# Nanobody variants against PqqD

Target, coenzyme PQQ synthesis protein D (PqqD) from Actinomycetes: MPDLARLDPAFPPVRPSRHVRATVTDDGAMLLDLRGRGRWYALPASGARWWRHLAAGATADQAAEAVAAHYRIDPTRVRADIQAMVADLLSRGLLEIVGRKRRRWWPW

Starting nanobody, numbered sequentially along the chain: QGQLVESGGGLVQPGGSLRLSCADAGDIFSDQGMAWYRQAPGKERELVARIITASFIQYADFVKGRFTISRDNAKSTLYLQMNSLKPEDTAMYYCARARSFITDPDTAYYWGQGTRVTVSA

The two are predicted to dock like this:
Amino acid sequence: MPDLARLDPAFPPVRPSRHVRATVTDDGAMLLDLRGRGRWYALPASGARWWRHLAAGATADQAAEAVAAHYRIDPTRVRADIQAMVADLLSRGLLEIVGRKRRRWWPW
Amino acid sequence: QGQLVESGGGLVQPGGSLRLSCADAGDIFSDQGMAWYRQAPGKERELVARIITASFIQYADFVKGRFTISRDNAKSTLYLQMNSLKPEDTAMYYCARARSFITDPDTAYYWGQGTRVTVSA
């Protein structure tokens, strides 16, 4: 099992959930959760920029740094706002922790 | 809170037009979701239009193409262009900004004080 204890607790190793269909533009992102009834969620332009970097393979922290650079805002303030967003996205299942789990009863 | 300031309301005849404005300085990225709501006397506050991104805008069914929501992020200002006004559009109009980074159908808002629109013959 991967040891996640070495990772920054404020930014766990996350990726977009496979159950999310994302439409990302410079103006924002729409996230459609394909589970259940198909709930939608939206991110503002700043969150969409973060999501784009993450989806392209950046870590959560690298994506936060990229957003801070783009907006010319203190990275510490940006990281705090992004931390709250990440926690919210995780709680809704729109992000998942890296380290894909195989189900106990399935070989795949 | 007094961070959202609406303007542009007034008295207008049926078929007329008004442009509502809402100044907002409280979002450090100037990009959180915003909306217009209205409330007529004795009725519940109802959504008129919501802008989540420039490419994702929602209108209430009663709008039927008569109103246009827009936002100028450089000026931190939300607009509602209201054309072909009807007496049933008479209401207090409120600007709203999402309290959360993530916007969904159940989003809580910060509210302005409102601007009155009266449409009468």

All structures and changes in binding described here were computed predictions, with nothing measured at the bench.

## CDR3, CDR2 and the target's strands

The nanobody mutation D106S replaced a CDR3 aspartate that formed a salt bridge with target R39. The variant ranked level with the starting design, which remained the template. S106 had no stable contact, and binder D104 also lost its bridge to R39, so these charge pairs appeared dispensable here.

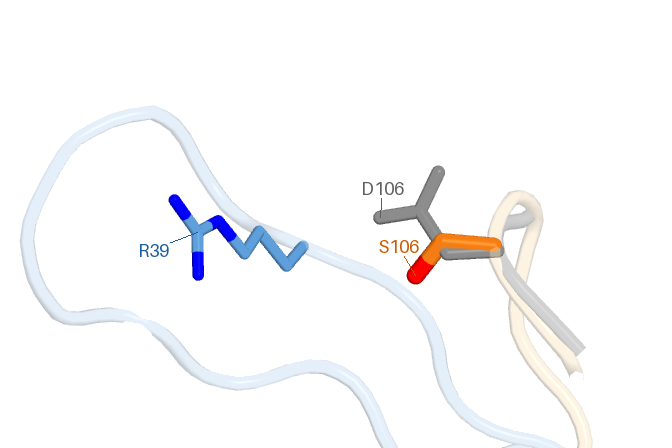
D106S beside target R39, with the old side chain gray, the new one orange and the target blue. The close-ups each come from a single predicted structure, whose polar contacts are dashed; only those that persist from model to model count as bonds in the text.

I102V shortened a CDR3 side chain lying against target Y41, D88 and L89. It was predicted to bind better and became the template. Valine kept those partners and added target L43 and R92, suggesting that the smaller branched residue settled more snugly between strand and helix.

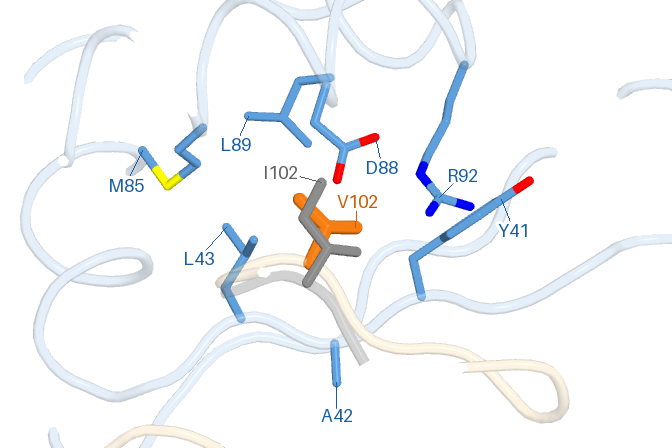
I102V among target Y41, L43, D88, L89 and R92.

D31L and F56G were made together. In CDR1, D31 had touched target P44 and hydrogen-bonded to the A45 and S46 backbone and the S46 side chain, while F56 in CDR2 rested on target M30. The variant underperformed badly in silico and could not be placed reliably. Losing the hydrogen bonds, the ring or both could have been responsible.

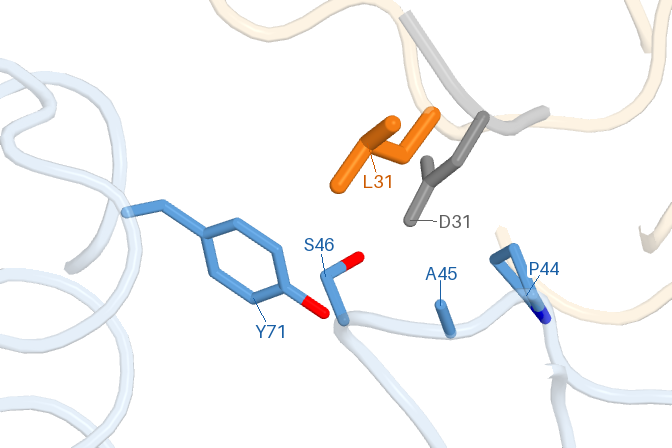
D31L near target P44, A45, S46 and Y71.

D106A removed the binder carboxylate paired with target R39, and ranked worse than the template. As with serine, neither position 106 nor binder D104 bridged to R39 afterward, so those losses did not explain the different outcomes. Serine's polarity or the change of template may have mattered.

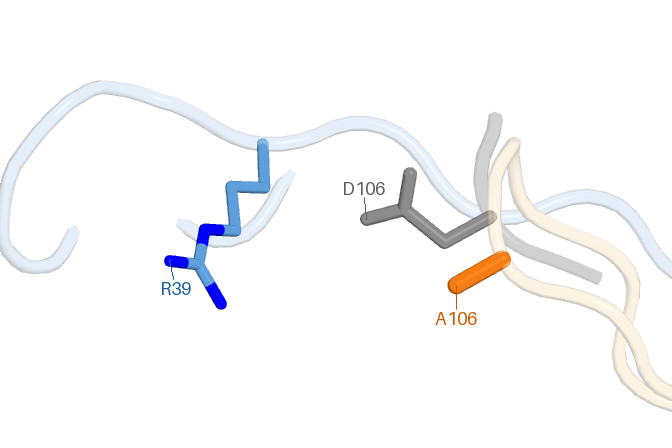
D106A beside target R39.

In CDR2, I52L altered a residue that only grazed target A42. This variant outperformed the template in silico and replaced it. L52 lay against target W40, and binder F56 regained contact with the same ring. Moving the side chain's branch point probably let both fit around the tryptophan.

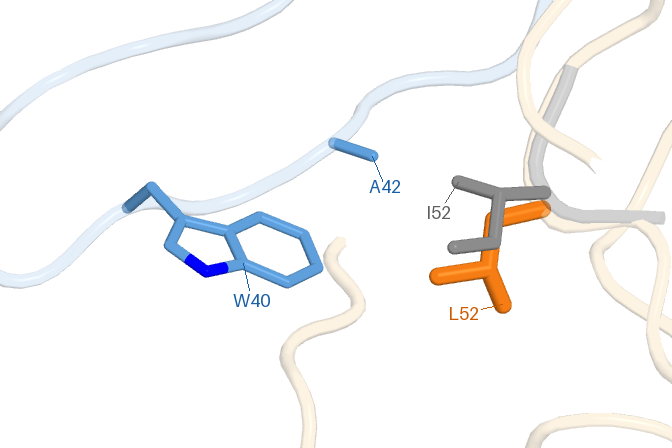
I52L with target W40 and A42.

Q32V changed a CDR1 residue that brushed target P44, and L52N changed the leucine against target W40. Together they were predicted to bind far worse, and no dependable binding mode emerged. A polar amide may have suited the tryptophan surface poorly, although neither mutation was tested alone.

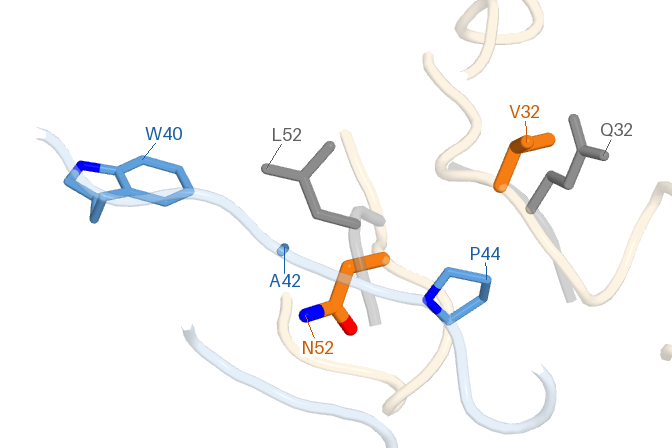
L52N and Q32V laid onto the template's pose, with target W40, A42 and P44.

## The loops around target P44

I28Y in CDR1 was paired with F101L in CDR3. I28 had contacted target R77, and F101 had lain against target P44, D81 and M85. The pair ranked worse. Y28 scarcely reached R77, L101 lost D81, and binder F29 and D31 lost their contacts with the target Y71 and S46 side chains, respectively. The bulkier tyrosine may have displaced CDR1.

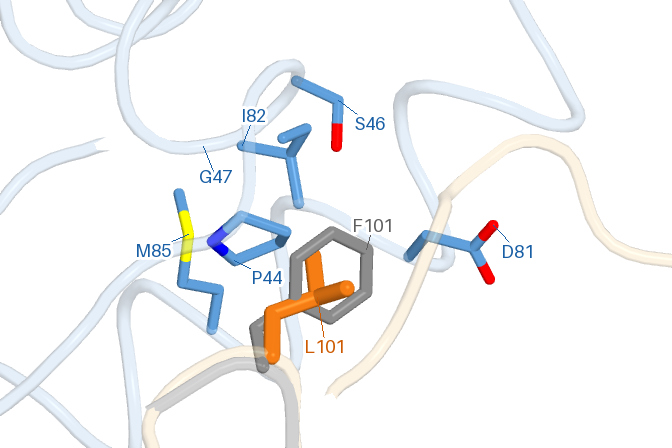
F101L with target P44, D81, I82 and M85.

D31F and P105V replaced the binder aspartate hydrogen-bonded to target S46 and the CDR3 proline resting on target W40. Predicted binding was much worse. F31 only skimmed target P44, and V105 made a glancing contact with target R39. Lost hydrogen bonds and a loosened CDR3 were both plausible causes.

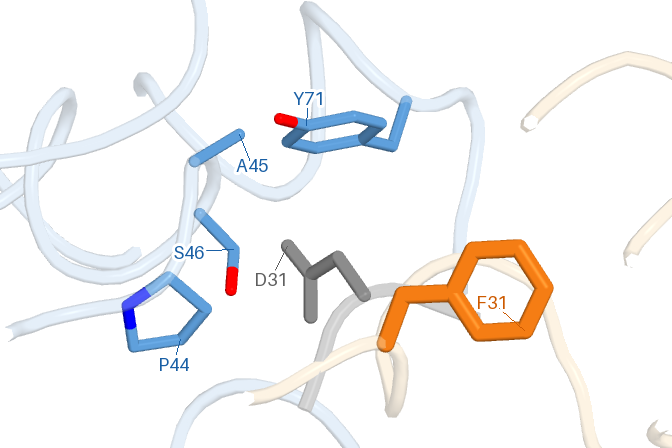
D31F near target P44, A45, S46 and Y71.

F101L alone exchanged the binder ring touching target P44, D81 and M85 for an aliphatic side chain. The ranking hardly moved, and the template was kept. Leucine held P44 and M85 while binder F29 picked up D81, so aromaticity seemed unnecessary. This pointed to I28Y as the likely liability in the earlier pair.

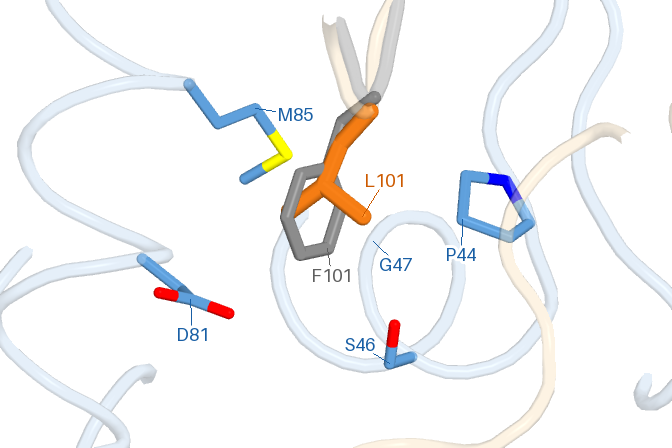
F101L among target P44, S46, D81 and M85.

Q32W was combined with F56R. Binder Q32 had lightly touched target P44, and F56 had covered target M30 and W40. The variant ranked far worse. W32 leaned on P44, but binder D31 lost that contact and its bond to the target S46 side chain, while R56 kept only M30. Crowding in CDR1 or lost aromatic packing in CDR2 could have explained the drop.

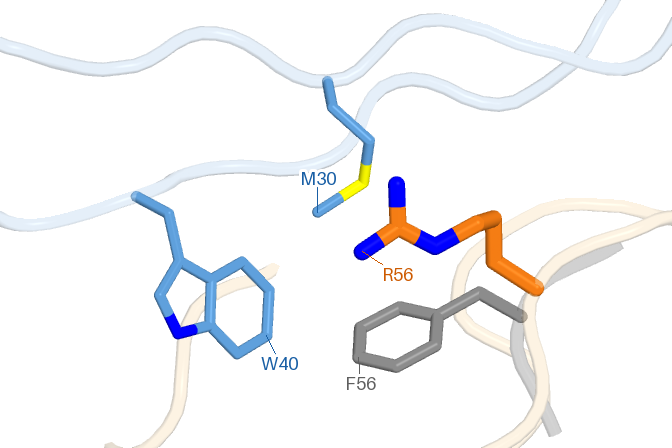
F56R with target M30 and W40.

## CDR1, CDR3 and the target's helices

F29P replaced the CDR1 ring nestled among target S46, V67, Y71, I73 and V78. It underperformed by a wide margin in silico, leaving the nanobody's placement uncertain. Proline probably could not fill this largely hydrophobic pocket and may also have distorted the loop.

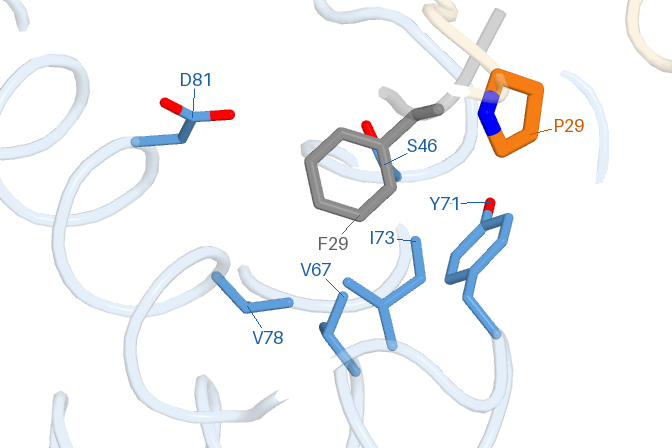
F29P laid onto the template's pose, with target S46, V67, Y71, I73 and V78.

Q32R and F101L changed the binder glutamine at the edge of target P44 and the phenylalanine against target P44, D81 and M85. The variant ranked better, and both mutations entered the template. R32 formed a salt bridge with D81, while L101 retained P44 and M85. Because F101L alone had been neutral, the new charge pair was the likely gain, perhaps helped by the room leucine left.

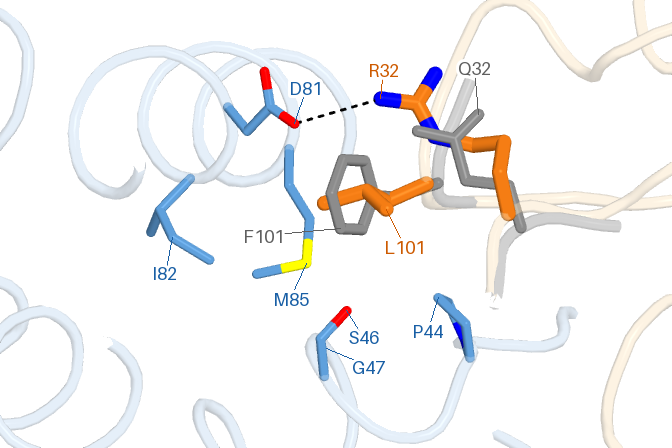
F101L and Q32R with target P44, D81 and M85.

V102P put proline at the CDR3 position contacting target Y41, L43, D88 and L89. It was predicted to bind much worse, and the complex had no trustworthy arrangement. Proline restricts the backbone and lacks an amide hydrogen, so it may have upset the adjacent backbone pairing of binder T103 with target A42.

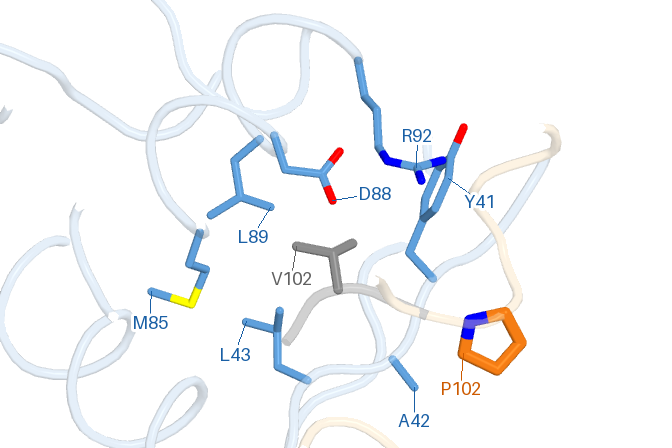
V102P laid onto the template's pose, with target Y41, A42, L43, D88 and L89.

F29N substituted a small amide for the binder ring in the pocket lined by target V67, Y71, I73 and V78. The variant ranked far below the template. N29 made no lasting contact, and neighboring I28 lost target I73 and V78. Together with F29P, this suggested that the pocket needed a large nonpolar group.

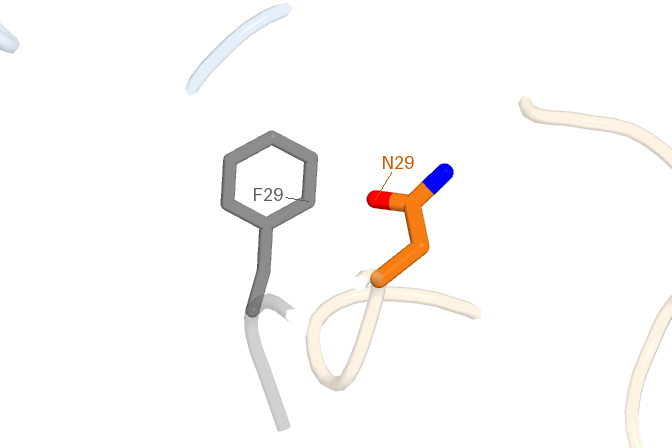
F29N, with the template nanobody laid onto the variant's pose.

D31K reversed the binder charge facing target A45 and S46, while L101S replaced the leucine on target P44 and M85. The combination underperformed severely in silico, with no reliable docking geometry. Lysine cannot accept hydrogen bonds from backbone amides and serine offers little nonpolar surface, so either could have contributed.

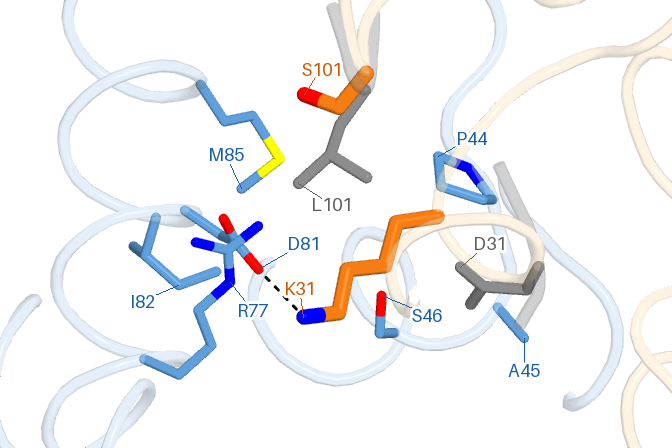
L101S and D31K near target P44, A45, S46 and M85.

D31F on its own removed the binder carboxylate hydrogen-bonded to target A45 and S46. It ranked much worse. The ring made only marginal contact with target P44, and binder I28 lost target R77 and V78. Aspartate had probably capped the start of the target helix, where exposed backbone amides favor a negatively charged acceptor.

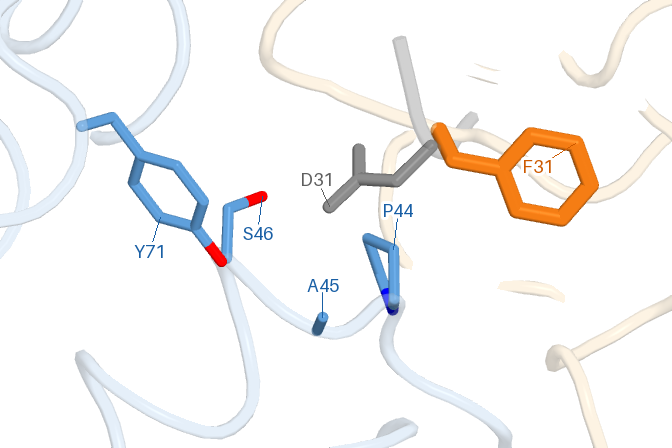
D31F with target P44, A45, S46 and Y71.

A108F enlarged a CDR3 residue that had no persistent contact with the target. Predicted binding was essentially unchanged, and the mutation was not kept. F108 found no partner either, and although contacts shifted elsewhere, the position seemed to lie outside the interface.

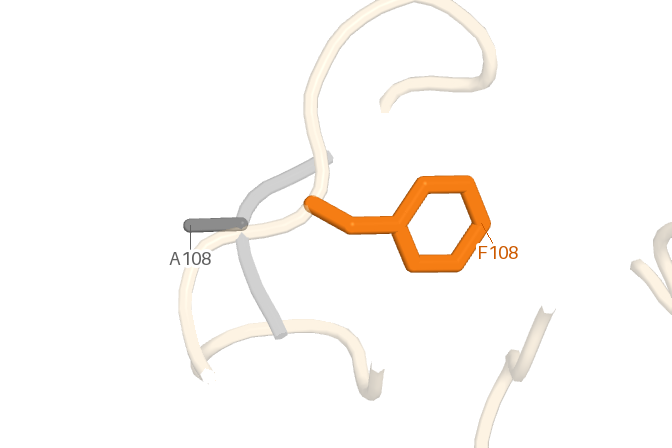
A108F in the nanobody's CDR3.

L101V shortened the binder side chain resting on target P44 and M85. This variant underperformed the template in silico. Valine still touched both, but binder T103 lost a hydrogen bond to the target A42 backbone. Since phenylalanine and leucine had ranked alike, valine may have been too short or branched too near the backbone.

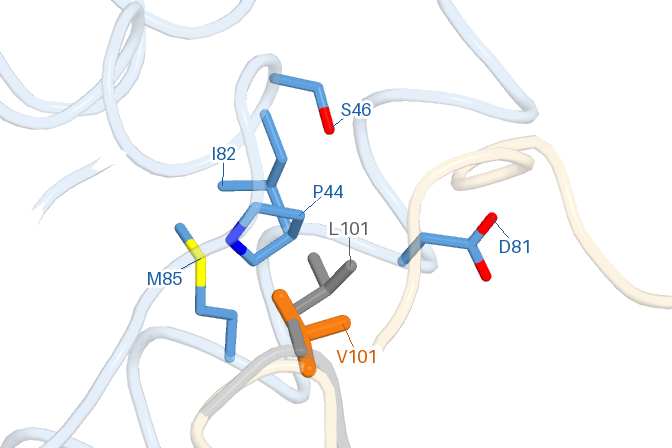
L101V among target P44, D81, I82 and M85.

## The whole interface

The best design carried Q32R, I52L, F101L and I102V. It ranked far better than the start, and its interface was predicted with moderate confidence.

Final nanobody: QGQLVESGGGLVQPGGSLRLSCADAGDIFSDRGMAWYRQAPGKERELVARILTASFIQYADFVKGRFTISRDNAKSTLYLQMNSLKPEDTAMYYCARARSLVTDPDTAYYWGQGTRVTVSA

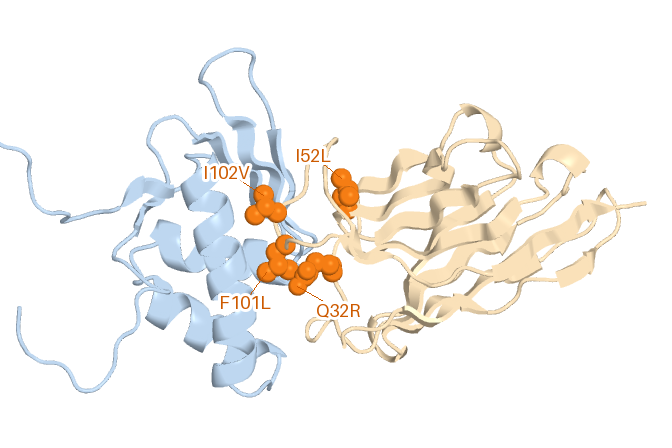
The final complex, with the target pale blue, the nanobody pale orange and the mutated side chains as orange spheres.

Against the target's helices, the predictions favored a large hydrophobic residue at binder position 29, aspartate at 31 for target A45 and S46, and arginine at 32 for target D81. Isoleucine appeared preferable to tyrosine at binder position 28.

In CDR3 they favored leucine or phenylalanine at 101 and a compact valine at 102, alongside T103 pairing with the target A42 backbone and D104 bridging target R39 and R92. Binder position 106 tolerated serine in place of aspartate, whereas alanine ranked worse. In CDR2, F56 covered target M30 and W40, though it was never mutated alone, and leucine was preferred at binder position 52 despite making no steady contact in the final model.

The changes to avoid, by these predictions, were proline at binder positions 29 or 102, a small polar residue at 29, valine at 101, and bulky replacements for D31 that gave up its hydrogen bonds.